Mutating a nanobody against a Mesorhizobium N-acetyltransferase

The target is an N-acetyltransferase from Mesorhizobium, possibly a single domain of the full protein. The site combines one face of a helix with a nearby strand and adjoining loops, and the binder is a 122-residue nanobody.

Target sequence: MFSIAWGTVPEINEGIAEFVGARIEGGYRGFGEHMSMAVLDGERLVAGLVFHNYSPETGVIEFSAASSSERWLTRPVLWAMFDYAFNQAKCQMVLMRVSELNRTWNGRGIRRILRAYGFKETRIDDLRGRGIAEMVYTLTDEAWASNGFHRQHAKEARIAA

Starting nanobody: QVQLQESGGGLVQPGGSLRLSCAASGFPFGEYFMSWVRQAPGEGREWVSRISFVGSLTYYADSVKGRFTIARDNVKNTLYLLMDSLKSDDTAVYYCARVRLSPNLNMSYSYWGQGTQVTVSS

Here is the predicted structure of the unmutated complex.
Amino acid sequence: MFSIAWGTVPEINEGIAEFVGARIEGGYRGFGEHMSMAVLDGERLVAGLVFHNYSPETGVIEFSAASSSERWLTRPVLWAMFDYAFNQAKCQMVLMRVSELNRTWNGRGIRRILRAYGFKETRIDDLRGRGIAEMVYTLTDEAWASNGFHRQHAKEARIAA
Amino acid sequence: QVQLQESGGGLVQPGGSLRLSCAASGFPFGEYFMSWVRQAPGEGREWVSRISFVGSLTYYADSVKGRFTIARDNVKNTLYLLMDSLKSDDTAVYYCARVRLSPNLNMSYSYWGQGTQVTVSS
């Protein structure tokens, strides 16, 4: 069972971002202002997420993620990620940017999970330099609200509130 | 089996330098914050320094800032403490500690090494 820790303490916030940045193309330097989230297996950090490039004017936020373990995208983790973006930050869209060369992304079935979750995949040629595409993933609040992955968890959260 | 083994302590004159090492095994070292903690005779444990997962973020107690440097090598699974300008007040047993990160963000330590003695004396 994984647990979640938010980077509300600055040292932890930066440490999670450091973990993610070391594992993705573009690196830690590209995040700017951010909020991070850790996925923990006991005391072990198995994945980190960084929410950044927040645009309140358009209601868009970007997130970046990296893991040191497999199968960390559980239903509670997915709920926490998008509850933050859609319910707490009041965004209408979440954005991910992934290099087409990212082997973890392509080799672990993560794309299939995100498509089933309601993400749209858009290829933008040459955005990462000549000959290298950026894969852009977007999820709207409407698509999120209508998917089946979180409906039970959302009911439980409303009852507990 | 989690193991933390400190080494590099010894007797040194005031103003001297030492390098402590901590060999880690039995866990995925780079997925934990690590700390140095010391305990002087007859006193409680005192946090000395902490280092982030990758090693680019370092934190120091005011009493050692500017004199001590923490580092890690995640390939060799080793934590280091470089101690310069040592003072008699630095005399203590130095422990390598694995930081426990919990959902409530209280940092605590789940494992400790056996410690290495540092003695600063004329």

Residues are numbered sequentially along each chain, not by an antibody scheme. On the target, the helix supplies E11, I12, E14, G15, I16, E18, F19 and A22. Its L40, R44 and L45 lie in strands, and V9 and E43 in loops. The site is therefore acidic, with hydrophobic patches between the charges, and the nanobody meets it with all three binding loops, CDR1 to CDR3. All structures and effects described here are unverified predictions from a structural model, not measurements.

1. E31G+S102T. In CDR1, binder E31 rests against target R44, forms a salt bridge with it and hydrogen-bonds to target S68. In CDR3, S102 only grazes target A5 and L40. Predicted target engagement improves relative to the starting design, and both mutations are carried forward. G31 makes a backbone-to-backbone hydrogen bond with target L45, while T102 just brushes A5. Elsewhere, binder F53 loses its backbone hydrogen bond to target E18, and binder M107 loses contact with target E11. Glycine may let CDR1 approach the strand closely enough to repay the lost salt bridge, but the effects of the two mutations cannot be separated.

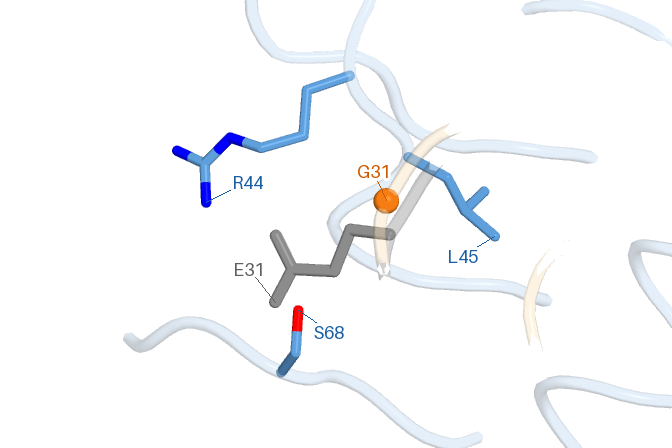
E31G near target R44, L45 and S68, with the old side chain in gray, the new residue in orange and target residues in blue. These views use one predicted model apiece and draw its polar contacts as dashes; a bond that most other predictions lack is treated as absent in the text.

2. P28T. Binder P28, in CDR1, lies against target R44. The computed result is tighter binding, and P28T joins the best design so far. T28 touches the same arginine, so the contacts do not explain the gain. Removing the proline ring may let the loop settle more comfortably.

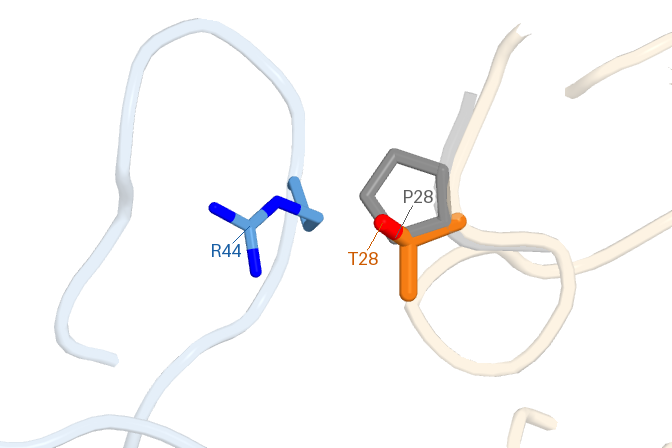
P28T beside target R44.

3. L57H. Binder L57, in CDR2, leans on E14 and E18 of the target helix. Our model estimates that the mutation diminishes binding, so leucine stays. H57 touches both glutamates, and target E18 even gains a backbone hydrogen bond from binder F53 and a contact with binder S56. These additions do not account for the decline. Possibly a polar ring suits the aliphatic stems of the glutamates less well than leucine does.

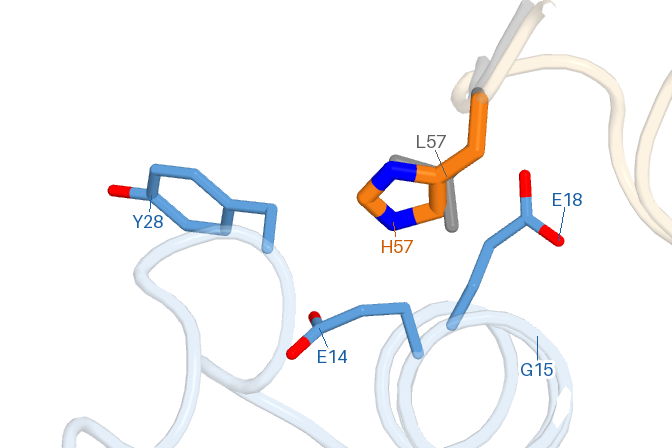
L57H with target E14, G15, E18 and Y28.

4. Y59T. Binder Y59, in CDR2, rests against target E11. Predicted binding with Y59T worsens, and the variant is set aside. T59 hydrogen-bonds to E11 in place of the packing, while binder F33 loses contact with target I12 and binder L105 with target G7. The broad tyrosine ring probably offers more here than a hydrogen bond from a small side chain.

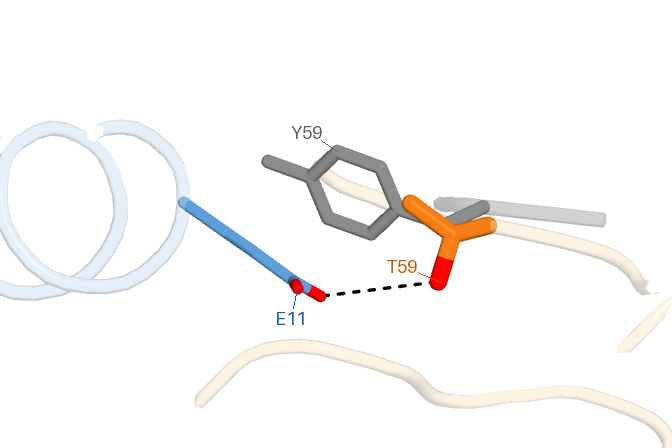
Y59T next to target E11.

5. F53Y. Binder F53, in CDR2, spans the target's helix and strand, touching G15, I16 and L45. Modelled target engagement is comparable to that of the best design so far, which keeps phenylalanine. Y53 still covers G15 and L45 but no longer touches I16. The shared aromatic ring seems to do the work, with no net benefit from the hydroxyl.

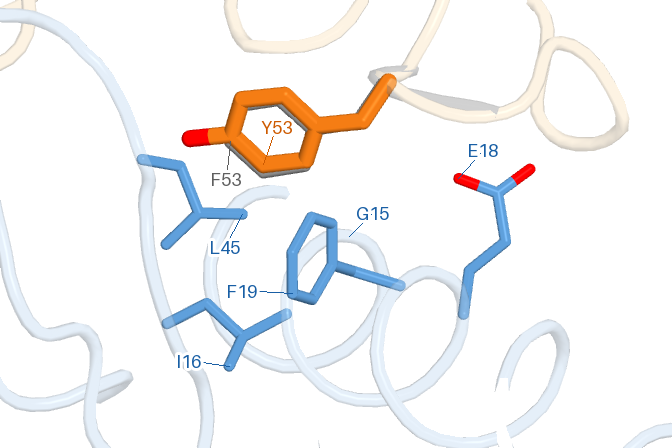
F53Y among target G15, I16, E18, F19 and L45.

6. S52D+F53M. In CDR2, binder S52 hydrogen-bonds to target E18, and F53 covers target G15, I16 and L45. Computed binding is far weaker, and neither mutation is kept. The model cannot place this variant reliably, so there are no new contacts to read. Aspartate would put a negative charge beside E18, and methionine would remove the flat ring over G15. Either or both could be responsible.

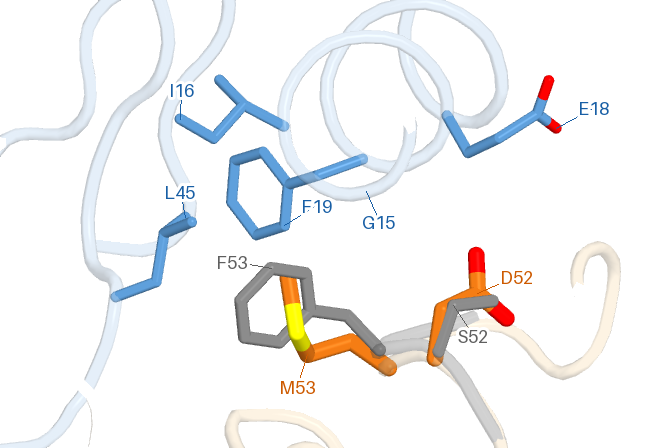
S52D+F53M with target G15, I16, E18, F19 and L45.

7. G31V. Binder G31 joins CDR1 to target L45 through a hydrogen bond between their backbones. Our model estimates that valine greatly diminishes binding, so glycine remains. V31 presses against target R44 and L45, but the backbone bond is gone. Binder T28 also loses target R44, and binder L105 loses target G7. A branched side chain probably holds the loop off the strand, which fits the absence of this bond with the original glutamate too.

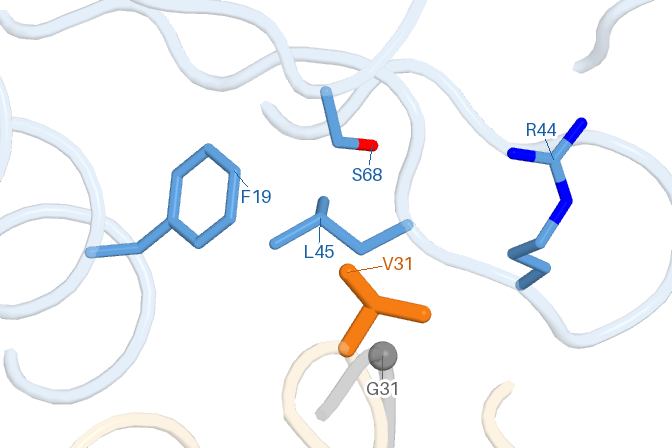
G31V near target F19, R44, L45 and S68.

8. R50N. Binder R50, at the start of CDR2, forms a salt bridge with target E11. Binding with R50N is predicted to worsen, and arginine is retained. N50 still reaches E11 through a hydrogen bond, but a neutral amide is likely a poorer partner for this carboxylate than a long, positively charged side chain.

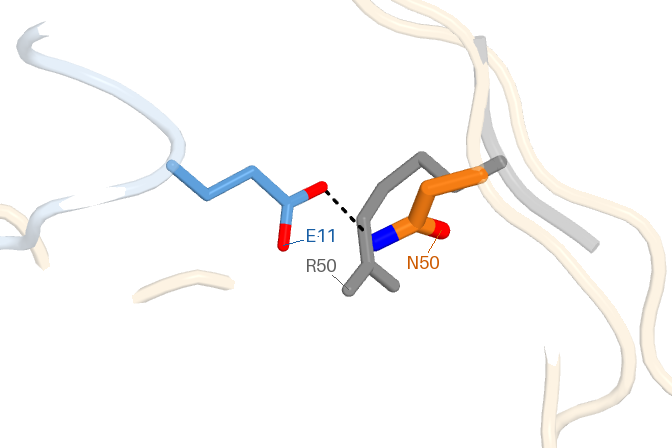
R50N beside target E11.

9. S52E. The small hydroxyl side chain of binder S52 hydrogen-bonds to target E18. Predicted target engagement is sharply reduced relative to the best design so far, and the mutation is dropped. No trustworthy bound arrangement emerges. Here a change at position 52 is enough on its own to disrupt the modelled complex. Glutamate probably fits poorly in the space serine occupies, and it replaces a hydrogen-bond donor with a charge that E18 would repel.

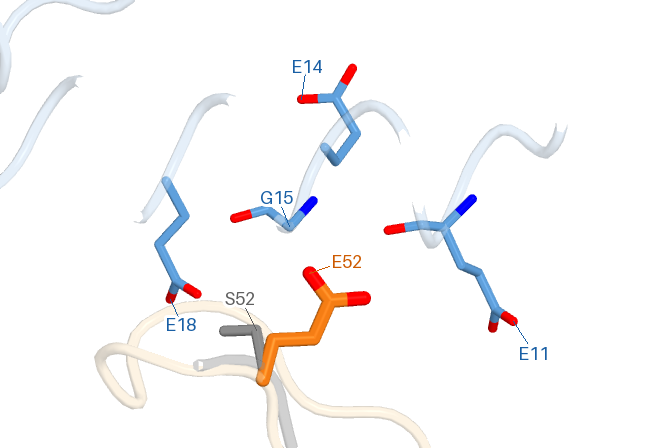
S52E with target E11, E14, G15 and E18.

10. L57Y. Binder L57 lies across target E14 and E18. The computation gives weaker binding for L57Y, so leucine again stays. Y57 keeps both contacts and adds a hydrogen bond to E14, while E18 gains a backbone bond from binder F53 and a contact with binder S56. As with histidine, the extra contacts do not explain the outcome. One possibility is that taking water away from a polar group here costs more than the new bond returns.

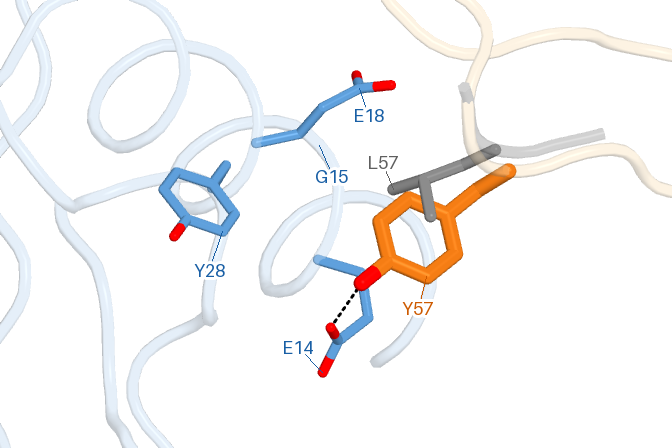
L57Y with target E14, G15, E18 and Y28.

11. V54K+G55K. Both binder residues sit in the CDR2 turn and hydrogen-bond to target E18 through their backbones. V54 also nestles against target E18 and A22. Our model estimates that the pair severely diminishes binding, and it is not carried forward. The variant's position on the target is too uncertain to assign contacts. Although lysines complement the site's overall charge, they may crowd or reshape the turn that holds E18. The loss cannot be assigned to either mutation alone.

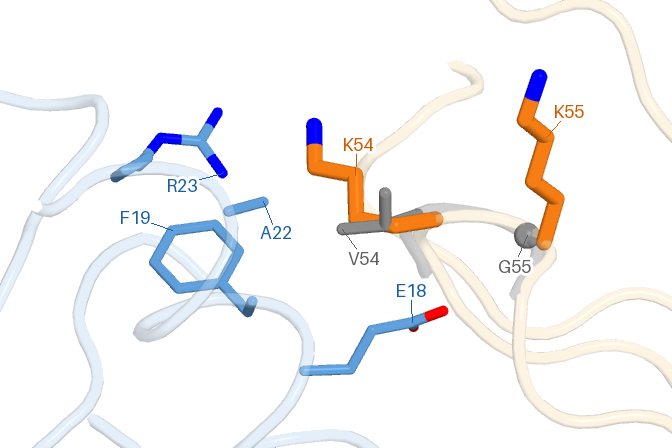
V54K+G55K near target E18, F19, A22 and R23.

12. M107D. Binder M107, in CDR3, makes a hydrophobic contact with target I12. Predicted binding with M107D improves, and this variant becomes the best design so far. D107 has no consistent contact with the target. Binder L105 gains target E11 and loses G7, while binder F33 and L101 lose target I12 and L40, respectively. The contacts offer no clear reason for the gain. Aspartate may favor a slightly different CDR3 arrangement with position 107 facing solvent.

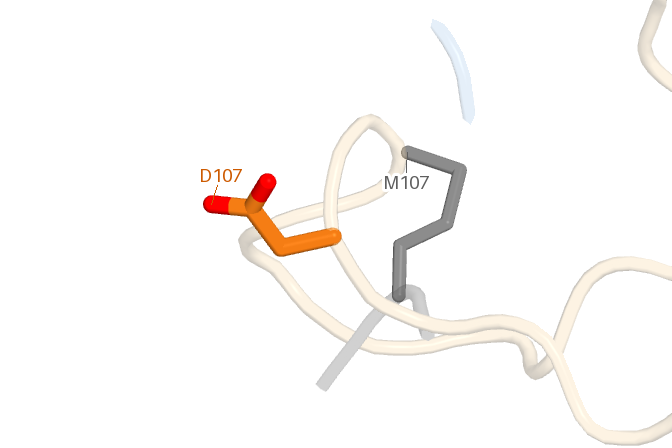
M107D, with the previous binder overlaid on the new pose and no target residue near enough to draw.

13. G55P+R100A. The backbone of binder G55, in CDR2, bonds to target E18. In CDR3, R100 lies against target E43 and forms a salt bridge with it. Modelled target engagement falls far below that of the best design so far, and both mutations are discarded. The model finds no dependable pose. Proline lacks a backbone amide hydrogen and restricts the turn, while alanine cannot form a salt bridge. Two separate anchors may therefore be damaged, in unknown proportion.

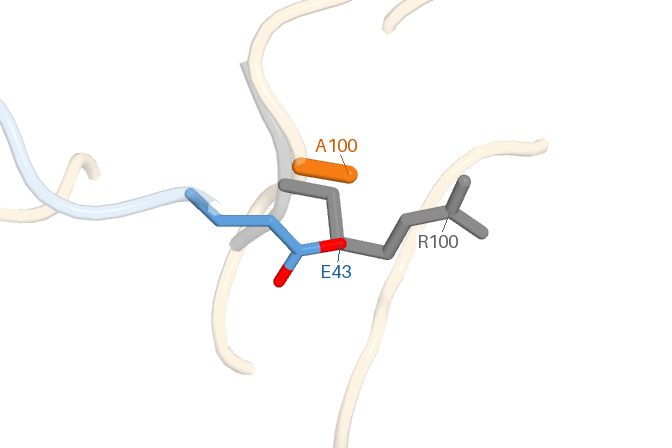
The R100A mutation of this pair, with target E43.

14. L57F. Binder L57 still contacts target E14 and E18. Computed binding is essentially unaltered, and the best design so far keeps leucine. F57 touches both glutamates. Binder F53 and S56 gain the same E18 contacts seen with histidine and tyrosine, and binder Y59 adds a hydrogen bond to E14. A ring evidently can fit, which suggests that polarity matters more than size here, although this variant also carries M107D and the earlier two do not.

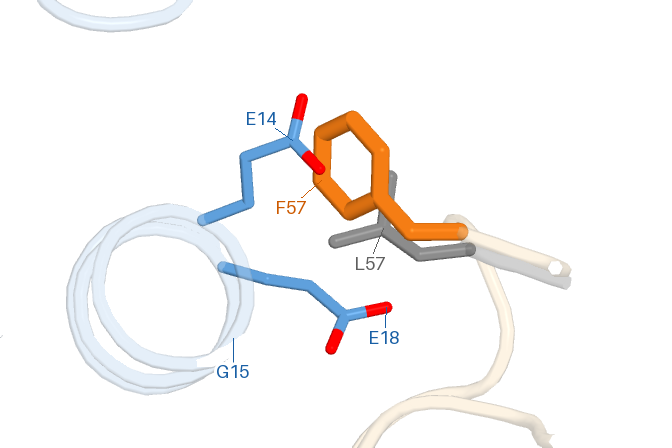
L57F beside target E14, G15 and E18.

15. S52K. Binder S52 hydrogen-bonds to target E18 alongside the backbone of the CDR2 turn. Our model estimates that lysine strongly diminishes binding, so serine stays. K52 gives up that bond, touching target E11 and G15 instead and forming a salt bridge with E11. Binder F33 shifts from target E11 to I12, and the backbones of binder F53 and L57 gain bonds to E18. Since glutamate and lysine both fare badly, the likely requirement is serine's small size and well-placed hydroxyl, which a favorable charge does not replace.

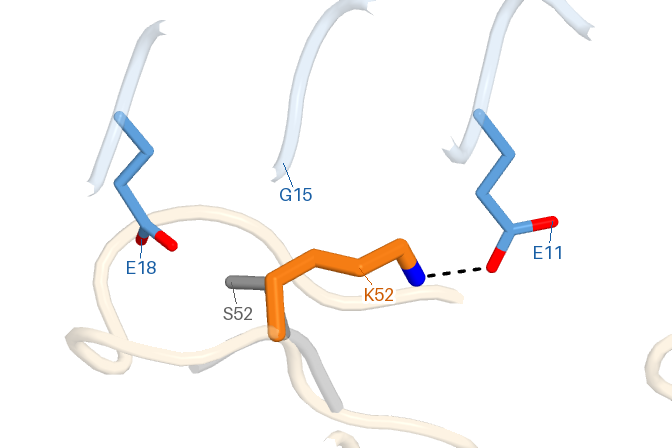
S52K with target E11, G15 and E18.

The best design overall is P28T+E31G+S102T+M107D. It is predicted to bind far better than the starting nanobody, and its interface is modelled with confidence.

Final nanobody: QVQLQESGGGLVQPGGSLRLSCAASGFTFGGYFMSWVRQAPGEGREWVSRISFVGSLTYYADSVKGRFTIARDNVKNTLYLLMDSLKSDDTAVYYCARVRLTPNLNDSYSYWGQGTQVTVSS

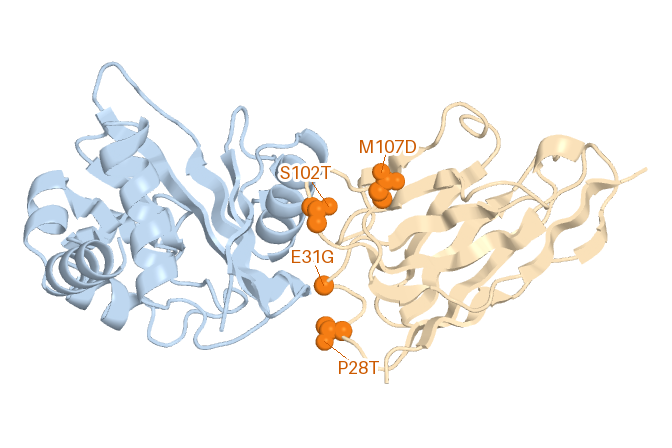
The whole final complex, with the target in pale blue, the binder in pale orange and side chains that differ from the start as orange spheres.

Against this target, the predictions favor a compact CDR2 turn around target E18, with serine at binder position 52 and the backbones of V54, G55 and S56 supplying hydrogen bonds. They favor arginine at 50 and a large ring at 59, both against target E11. Phenylalanine or tyrosine at 53 covers target G15 and L45, and a nonpolar leucine or phenylalanine at 57 suits target E14 and E18.

Along the target strand, the predictions favor glycine at binder position 31 for backbone pairing with L45, and threonine over proline at 28, beside R44. In the final model, binder R98, R100 and S110 hold target E43, while binder L101 and L105 cover target I12, though no variant tests these individually. Position 107 does better as aspartate than as methionine, without needing a target contact.

The changes to avoid are charged or long side chains at 52, a branched residue at 31, polar rings at 57 and short polar replacements at 50 or 59. Paired mutations also caution against disturbing V54, G55 or R100. Added contacts or positive charge alone do not ensure better predicted binding at this acidic site, where a close backbone fit appears to matter more.